# Mutating an antibody Fv against a PBP domain-containing protein

Our target was a PBP domain-containing protein from Gammaproteobacteria.

Target sequence: MVIAGPAMASDDESTVVLVAHVDVETQRLTRDTTRALFAMRQRSWPDGMAVRVFVLDNNHPVHARFAKERLGVYPHQLQLAWDRMVFSGTGQAPMRAFTQPDMLERLATTPGALGYLEREYLDDRVQVIAIE

Starting Fv, numbered sequentially along each chain: VH: QVQLVQSGAEVKKPGASVKVSCKASGYTFTNYRMHWVRQAPGQGLEWMGRIVPRRGKTKYAPRLQDRVTMTRDTSTSTVYMELSSLRSEDTAVYYCARMNIWAPSSKDYWGQGTTVTVSS VL: DVVMTQSPLSLPVTLGQPASISCKSSQSLLVSDGYFFFNWFQQRPGQSPRRLIYEVSRRDSGVPDRFSGSGSGTDFTLKISRVEAEDVGVYYCMQSLDNLMTFGQGTRLEIK

A model of the two together, with the target as the first chain:
């Protein structure tokens, strides 16, 4: 048995991906738009659909990895951005999920939902959004 | 057990329309996308579009967008695909499917297929 | 539109011998997060299609380990290490990038 190429030889442990409810039409986001959505500075998908952002706790290792690897920020920087918007009355913090199975359930059942999961938690009730 | 049961074979004339049903059971109907794929005799598979049953949102293959309509009835867990302005090249077996595009935890489920024959 | 081109379109194989099917996409299917929106399907005579492989190389449940997938970018390969009589059928690659799906033309595998 021969496995060709580095793109297909990896196991999928620890890969954290951007995930959305299946009603979402967008399949790609720029890194900048992704940051804007999770910072709660942008309240809509590019097509105008309202976004419902879910995050795990700041202490959750998957949250820290997502923030660093996909957004290029630390969890504290996101929390500060949310706190600033809440304090000034110009926005809201994202909703929280307790665990990755809880994140999956929220994403699967909430139209316009946006969050993240490790690959092993995905099922057909959600879709992956590519970050370009 | 997940099952997708489709309506029976249809024979149509050019210019008519056909509506194929796909009744789902064994899972939460509103939580999964439903796809339609067709296969003309001796040819390959062609994706026609998909519907998300919760709100009825659709995405259609651009080639078919002006002729295809997908709807659903959540009370009967049934998806419908209607193709209008039929031509002979629309002769095919039409499948509904709950496909695993890339999700690691689910199997594909396909309906048994519905043969639509368009002849003058 | 992403075009999926398979070769060969007809593949006669002696039982017990290896088989290899190529699929090329008209644009790269690699995204920056490392995911491929790429699958292989099998359609046995008289049956509906079933998924064999997802994410380029992951076997679906119940798929024998003699089936393997590989590839990157625009080039993908399905291999069967030792063809069995039950492997007769048509094999399709499929991509799902950008909310649109396209299948390859299919490769008909036959025992010669």
């Amino acid at each position: 048995m021969v496995i060709a190429g580095p793109a297909m030889a990896s196991d999928d442990e620890s890969t954290v991906v951007l995930v959305a409810h299946v009603d979402v039409e967008t399949q790609r986001l720029t890194r900048d738009t992704t940051r804007a959505l999770f910072a709660m500075r942008q309240r809509s998908w590019p097509d105008g659909m309202a976004v419902r952002v879910f995050v795990l706790d700041n202490n959750h290792p998957v949250h820290a990895r997502f923030a660093k690897e996909r957004l290029g920020v630390y969890p504290h920087q996101l929390q500060l951005a949310w706190d600033r918007m809440v304090f000034s009355g110009t926005g809201q913090a994202p909703m929280r999920a307790f665990t990755q199975p809880d994140m999956l359930e929220r994403l699967a059942t909430t139209p316009g939902a946006l969050g993240y999961l490790e690959r092993e938690y995905l099922d057909d009730r959600v879709q992956v959004i590519a970050i370009e | 057990q997940v099952q997708l049961v489709q309506s029976g074979a249809e024979v149509k004339k050019p210019g008519a329309s056909v509506k194929v049903s796909c009744k789902a059971s064994g899972y939460t109907f509103t939580n999964y996308r439903m796809h339609w794929v067709r296969q003309a005799p001796g040819q390959g598979l062609e994706w026609m579009g998909r519907i998300v049953p919760r709100r009825g949102k659709t995405k259609y293959a651009p080639r078919l967008q002006d002729r295809v309509t997908m709807t659903r009835d959540t009370s009967t867990s049934t998806v419908y695909m209607e193709l209008s302005s039929l031509r002979s090249e629309d002769t095919a077996v039409y499948y509904c499917a709950r496909m695993n595009i890339w999700a690691p935890s689910s199997k594909d489920y396909w309906g048994q297929g519905t043969t639509v024959t368009v002849s003058s | 539109d992403v075009v999926m081109t398979q070769s060969p379109l007809s593949l006669p194989v002696t039982l017990g011998q290896p088989a290899s099917i190529s699929c090329k996409s008209s644009q790269s299917l690699l995204v920056s997060d490392g995911y491929f929106f790429f699958n292989w399907f099998q359609q046995r005579p008289g049956q509906s299609p079933r998924r064999l492989i997802y994410e380029v190389s992951r076997r679906d449940s119940g798929v024998p380990d003699r089936f393997s997938g590989s590839g990157s970018g625009t080039d993908f390969t399905l291999k069967i290490s030792r063809v069995e009589a039950e492997d007769v059928g048509v094999y399709y690659c499929m991509q799902s990038l950008d909310n649109l799906m396209t299948f390859g033309q299919g490769t008909r595998l036959e025992i010669k």

Every structure here was predicted, and every verdict on binding was computed from those models rather than measured.

## VH S105K

We begin with VH S105K, in CDR-H3, which came out ahead of the starting design in the prediction. The serine had hydrogen-bonded to the backbone of target L122, whereas the lysine only grazed target E120. Elsewhere, VL D33 gained a salt bridge to target R70 and VH K57 a hydrogen bond to the backbone of target D23, while VH S106 lost its bond to target D124.

A positive charge may suit this acidic stretch, although so faint a contact hardly explains the gain. This variant became the parent, the design on which the next mutations were made.

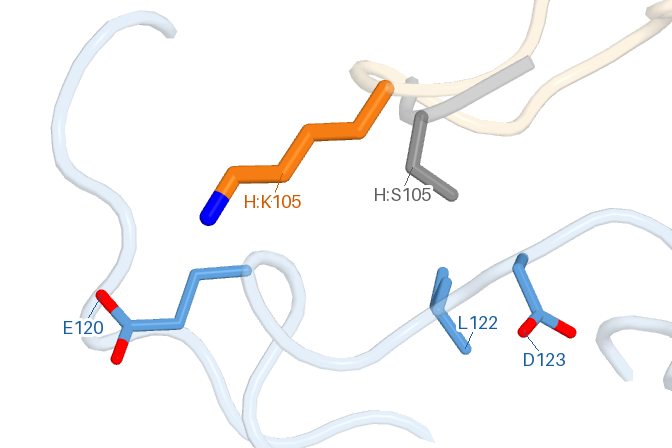
VH S105K near target E120, L122 and D123, with the old side chain in gray, the new one in orange and target residues in blue. Here and below, any dashes link polar atoms that lie close in one sampled model; a bond that most other predictions lack is treated as absent in the text.

## VH N31G and VL F37N

With VH N31G in CDR-H1 and VL F37N in CDR-L1, predicted affinity decreased sharply. VH N31 had rested against target R125, and glycine merely brushed that residue and target V22. VL F37 had leaned on target Q27, while asparagine found no lasting partner.

The binder shifted, and new contacts, including a salt bridge from VH R98 to target D124, did not compensate. Lost packing was a plausible cause, but this variant could not separate the two mutations. The parent stayed.

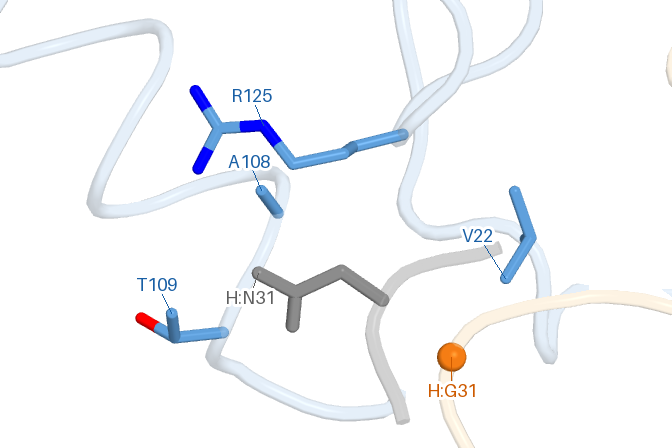
VH N31G with target V22, A108, T109 and R125.

## VH R33N and VL R58G

Next came VH R33N in CDR-H1 with VL R58G in CDR-L2, a pair computed to be unfavorable. VH R33 had lain against target V22, and VL R58 against target R119, despite their like charges. Neither replacement kept a stable contact.

You might expect that separating two positive charges would help. Any such relief was apparently outweighed, perhaps by lost packing or weaker attraction to an acidic surface. Both arginines were retained.

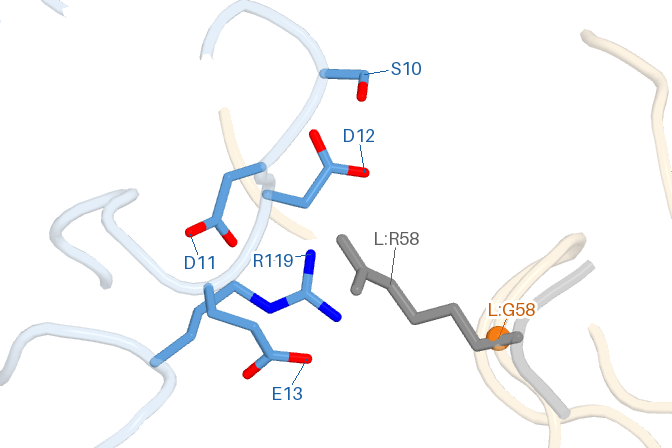
VL R58G beside target D12, E13 and R119.

## VH N31D and VH R55T

Predicted affinity increased with VH N31D in CDR-H1 and VH R55T in CDR-H2. The aspartate preserved the packing against target R125 and added a salt bridge to it. The threonine still met target P111, as the arginine had, and also settled against target D23, although VH K57 lost its hydrogen bond to that residue's backbone.

Aspartate is about the size of asparagine, so it could supply a complementary charge with little disturbance. That is an appealing explanation, but the threonine may have contributed too. Both mutations were carried forward.

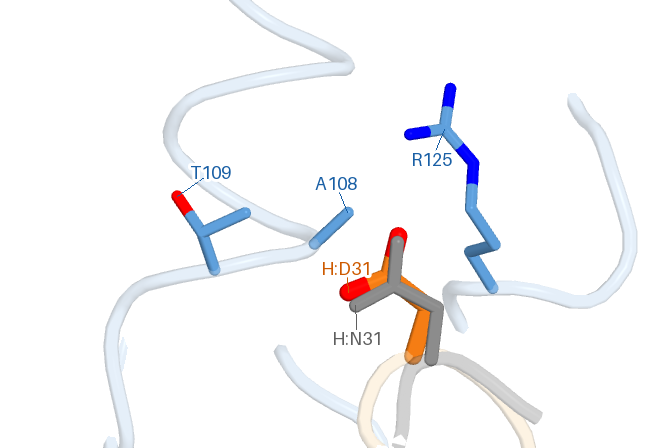
VH N31D with target A108, T109 and R125.

## VH N100H

VH N100H, in CDR-H3, was predicted to be neutral. The asparagine had only skimmed target D124, and the larger histidine ring made fuller contact. VH S106 also gained a hydrogen bond to the backbone of target D124. The added contact brought no clear advantage, and the parent kept its asparagine.

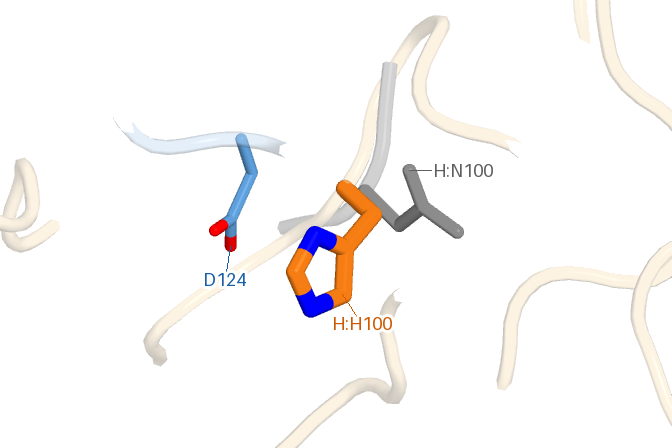
VH N100H next to target D124.

## VH Y32D and VL S32N

The variant combining VH Y32D in CDR-H1 with VL S32N in CDR-L1 came out far behind in the prediction. The tyrosine had covered target D124 and R125, whereas the aspartate placed a negative charge beside D124. The binder moved, and the salt bridge from VH D31 to target R125 disappeared.

VL N32, meanwhile, preserved the serine's hydrogen bonds to the backbone of target I131 and E132. Suspicion therefore fell on charge repulsion and the missing aromatic ring, though neither mutation was tried alone. Both were dropped.

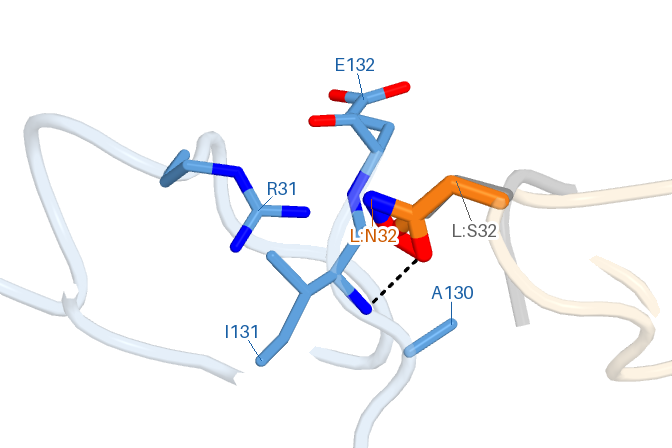
VL S32N with target R31, A130, I131 and E132.

## VL Y35A

VL Y35A, in CDR-L1, left predicted affinity essentially unchanged. In the starting design this tyrosine had contacted target V17 and R119, but in the current parent it had no consistent partner, and neither did alanine. Removing an idle ring presumably cost little. A new hydrogen bond from VH K105 to the backbone of target E120 did not tip the balance, so the parent stood.

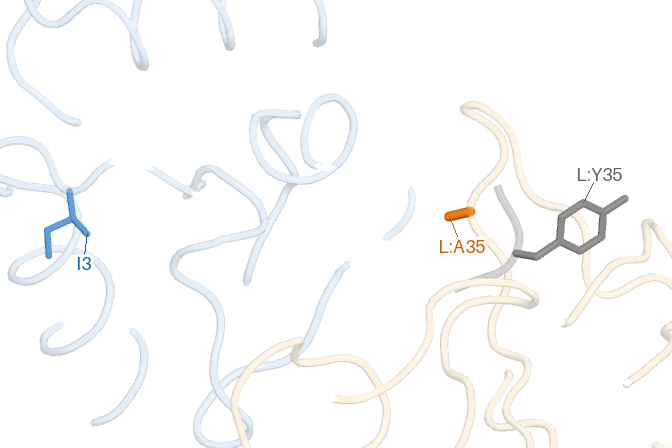
VL Y35A shown with target I3.

## VH W102L and VL F36M

Together, VH W102L in CDR-H3 and VL F36M in CDR-L1 were computed to be neutral. The tryptophan had spanned target Q127 and V128. Leucine stayed against Q127 and formed a main-chain hydrogen bond with the backbone of V128. The methionine gave up the phenylalanine's contacts with target V17 and V128.

New hydrogen bonds, including those from VH R33 to target Q127 and the V22 backbone, may have offset the lost aromatic surface. Neither mutation was kept.

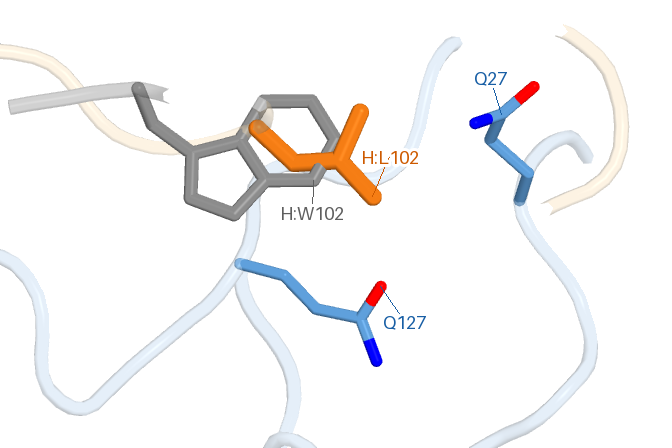
VH W102L near target Q27 and Q127, with the old binder superimposed on the new pose.

## VH K57I and VL D98P

VH K57I in CDR-H2, paired with VL D98P in CDR-L3, was predicted to be strongly deleterious. Isoleucine still lay against target D23, though without lysine's complementary charge. VL D98 had formed a salt bridge with target R28 and used its backbone to hydrogen-bond to target Q27. Proline retained only a glancing contact with Q27.

The pose changed, and VH D31 and Y32 lost interactions with target R125. Proline restricts the backbone and lacks an amide hydrogen, so it may have disrupted the loop, but the lost lysine could also have mattered. The parent remained.

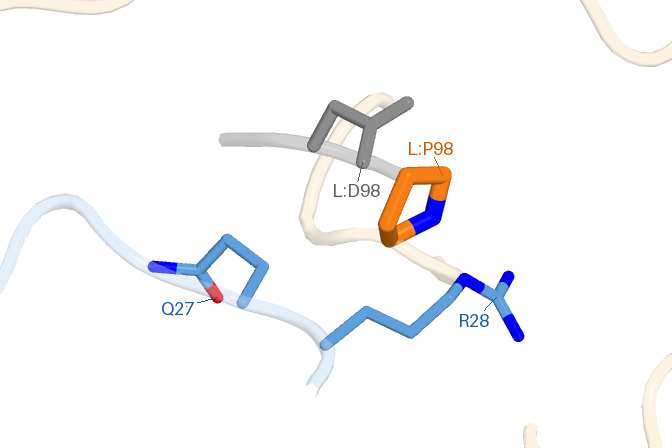
VL D98P beside target Q27 and R28.

## VL S96T and VL D98N

Staying in CDR-L3, VL S96T with VL D98N came out level with the parent in the prediction. The asparagine lost the salt bridge to target R28 but kept the backbone hydrogen bond to target Q27. The threonine bonded through its own backbone to Q27, which the serine had scarcely reached.

Set beside the proline variant, this suggested that backbone bonding here mattered more than the salt bridge, although the threonine may have masked a loss. The pair was not adopted.

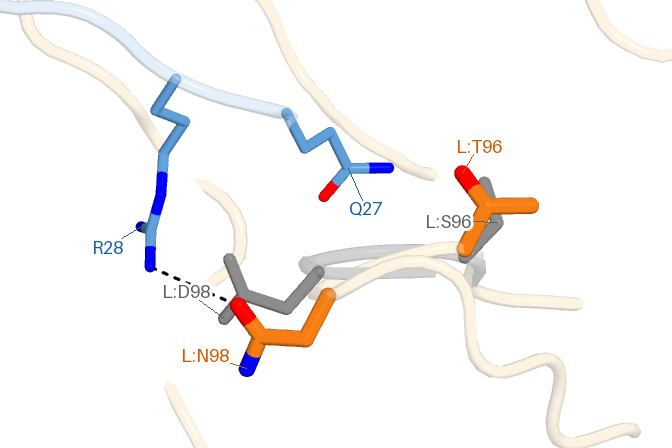
VL S96T and VL D98N with target Q27 and R28.

## VL F37N

On its own, VL F37N made little difference to predicted affinity. The phenylalanine's contacts with target Q27 and A130 vanished, as did hydrogen bonds from CDR-L3 to target Q27 and E25. A new salt bridge from VL R58 to target E13 may have helped compensate.

Recall that this mutation had accompanied VH N31G in a large predicted loss. The glycine, or the combination, now looked the likelier cause, with the caveat that the parent had changed in between. The phenylalanine stayed.

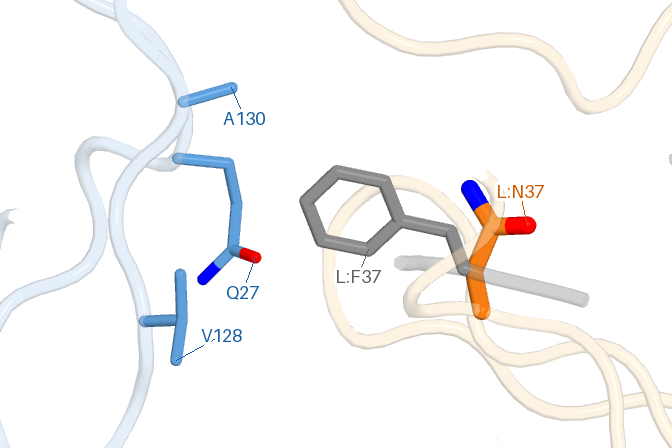
VL F37N with target Q27, V128 and A130.

## VH P104W

The prediction for VH P104W, in CDR-H3, was neutral. Proline had been at the edge of contact with target R119 and L122. Tryptophan reached across to lie against target E13 and R119, and hydrogen-bonded to E13. These contacts did not explain the lack of gain, though shielding charged residues from water may have carried a cost. The parent was unchanged.

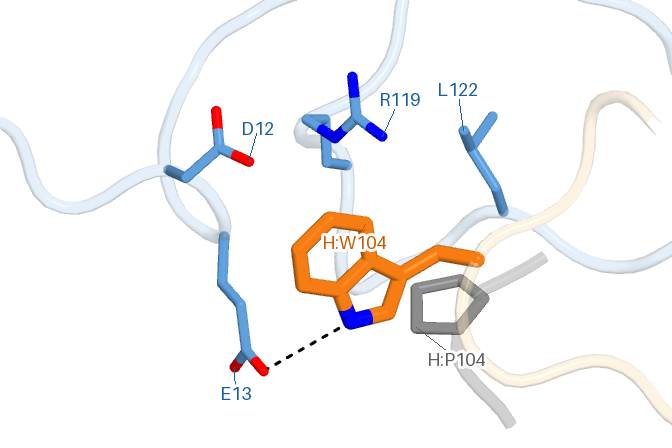
VH P104W among target D12, E13, R119 and L122.

## VH T55L and VL L97V

Predicted affinity decreased when VH T55L in CDR-H2 was combined with VL L97V in CDR-L3. The threonine had fitted against target D23 and P111, which leucine hardly touched. Likewise, VL L97 had rested on target R28, while the shorter valine only brushed Q27 and R28.

Packing loosened at both sites, so either could have been responsible, and a restored hydrogen bond from VH K57 to the target D23 backbone was not enough. Both mutations were left behind.

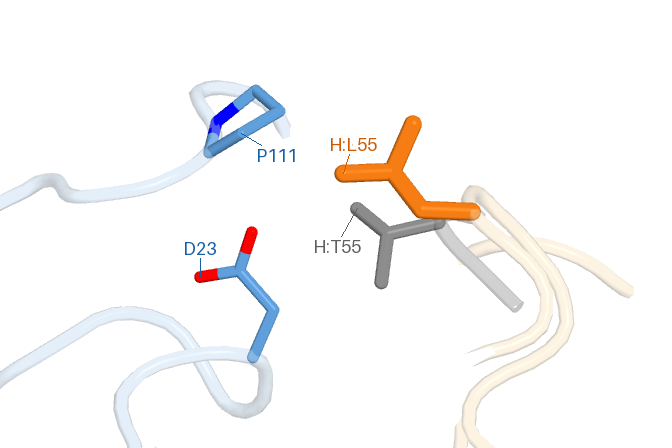
VH T55L near target D23 and P111.

## VH R54Y and VL R58H

VH R54Y in CDR-H2 with VL R58H in CDR-L2 was computed to be highly unfavorable. VH R54 had stretched along target T109 and P111, and tyrosine held only P111. VL R58 had formed a salt bridge with target D12 and lain against target R119. Histidine lost the bridge and just grazed R119.

In CDR-H2, VH V52 and T55 also lost packing. Once again, replacing a pair of arginines had hurt, perhaps because both reach and charge were useful. The parent was retained.

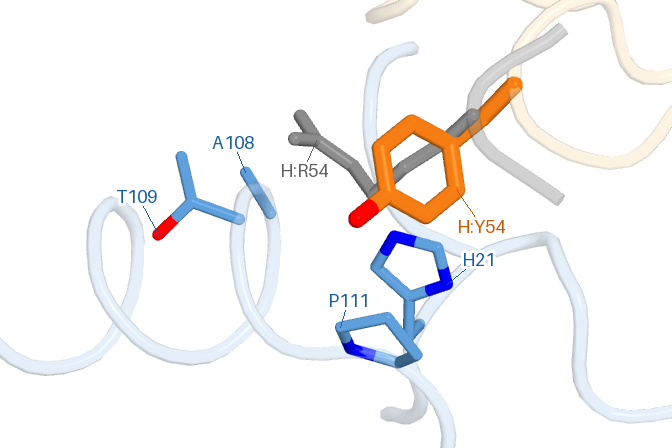
VH R54Y with target H21, A108, T109 and P111.

## VH I101F and VL Y35L

VH I101F in CDR-H3 with VL Y35L in CDR-L1 was predicted to be beneficial. Neither isoleucine nor phenylalanine at VH 101 made a persistent target contact. The leucine, however, nestled against target V128 and A130, a hydrophobic patch that the tyrosine had not engaged.

VH N100 also gained hydrogen bonds to the backbone of target D124 and V126, while VL S32 lost its bond to target I131. Leucine may have fitted where alanine was too short and tyrosine too bulky, or phenylalanine may have helped by reshaping CDR-H3. This variant became the parent.

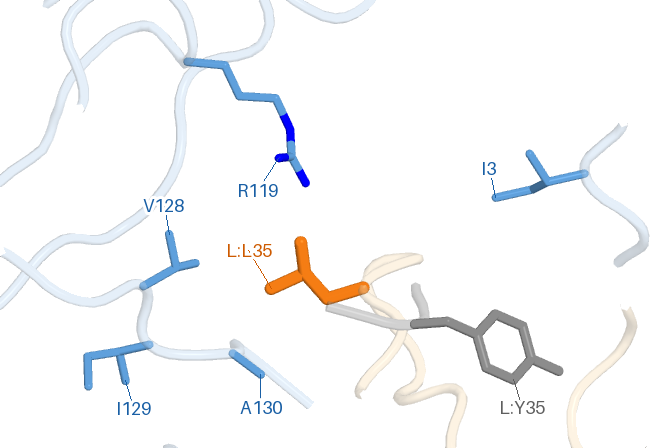
VL Y35L with target I3, R119, V128, I129 and A130.

## VH N100H on the new parent

VH N100H then reappeared, and came out about even with the new parent in the prediction. This time the asparagine had been hydrogen-bonding to the backbone of target D124 and V126. Histidine exchanged those bonds for one to D124 itself and stayed packed against it. One polar arrangement seemed to substitute for another, and the mutation was not carried forward.

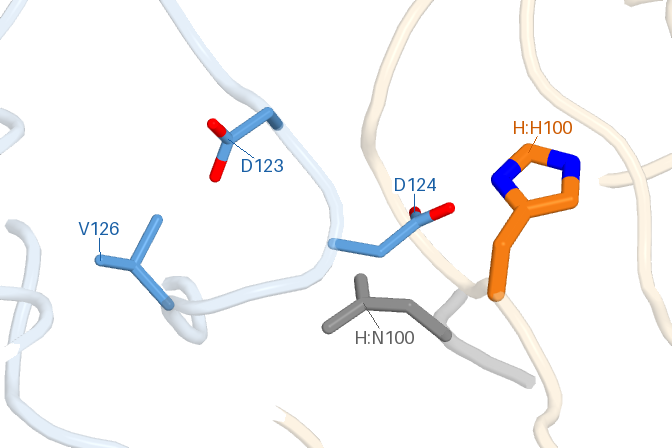
VH N100H near target D123, D124 and V126.

## VL F36Y

With VL F36Y, in CDR-L1, the design fell behind in the prediction. The phenylalanine had sat against target I3, whereas tyrosine held no lasting contact. The added hydroxyl may have been a poor match for that nonpolar neighbor. VL S32 gained hydrogen bonds to the target backbone, but VH P104 lost its packing with target E120, and VL D33 with target I131. The parent kept phenylalanine.

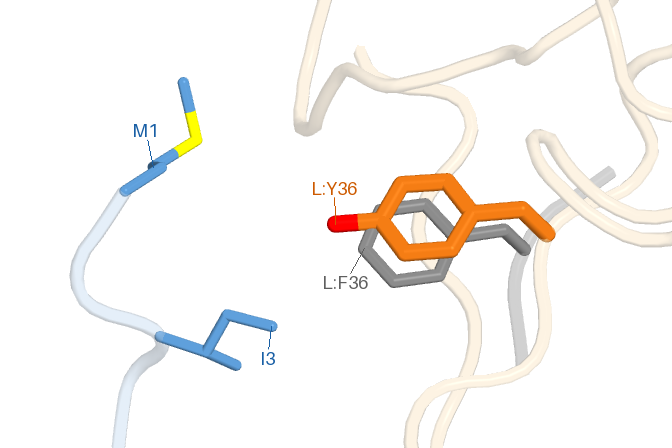
VL F36Y beside target M1 and I3.

## VH N31D, R55T, I101F and S105K with VL Y35L

The best design carried these five mutations. Its interface was modelled with confidence, and it came out far ahead of the starting Fv in the prediction.

Final sequence: VH: QVQLVQSGAEVKKPGASVKVSCKASGYTFTDYRMHWVRQAPGQGLEWMGRIVPRTGKTKYAPRLQDRVTMTRDTSTSTVYMELSSLRSEDTAVYYCARMNFWAPKSKDYWGQGTTVTVSS VL: DVVMTQSPLSLPVTLGQPASISCKSSQSLLVSDGLFFFNWFQQRPGQSPRRLIYEVSRRDSGVPDRFSGSGSGTDFTLKISRVEAEDVGVYYCMQSLDNLMTFGQGTRLEIK

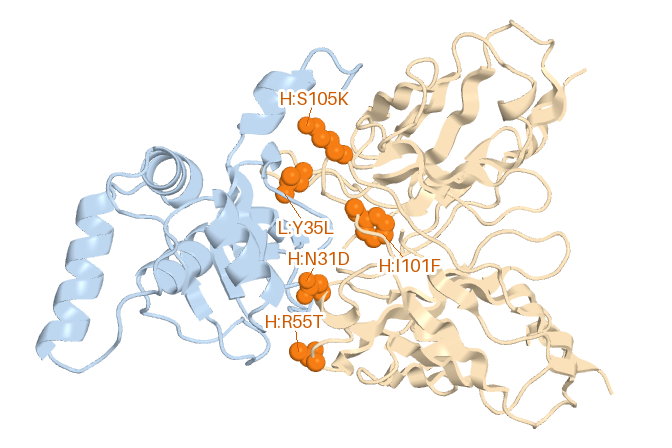
The whole final complex, with the target in pale blue, the binder in pale orange and side chains that differ from the start as orange spheres.

So what did this target want from a binder? The predictions favored matched charges. In the final model, VH R50 and K59 paired with target E25, VH K57 with target D23, VH R98 with target D124, and VL R58 with target D12. In the other direction, VH D31, VL E55 and VL D98 met target R125, R119 and R28, respectively. Lysine at VH 105 was the only gain traced to a single mutation.

They also favored well-fitted packing: tyrosine at VH 32, threonine at VH 55, leucine at VL 35 against target V128 and A130, and a nonpolar side chain at VL 36. Hydrogen bonds came from a polar residue at VH 100 and from the CDR-L3 backbone facing target Q27. Extra bulk at VH 100 or 104 brought no predicted benefit.

The predictions disfavored tyrosine at VL 36. With less certainty, because the mutations came in pairs, they also argued against an acid at VH 32, glycine at VH 31, proline at VL 98, and stripping the arginines from VH 33, VH 54 and VL 58.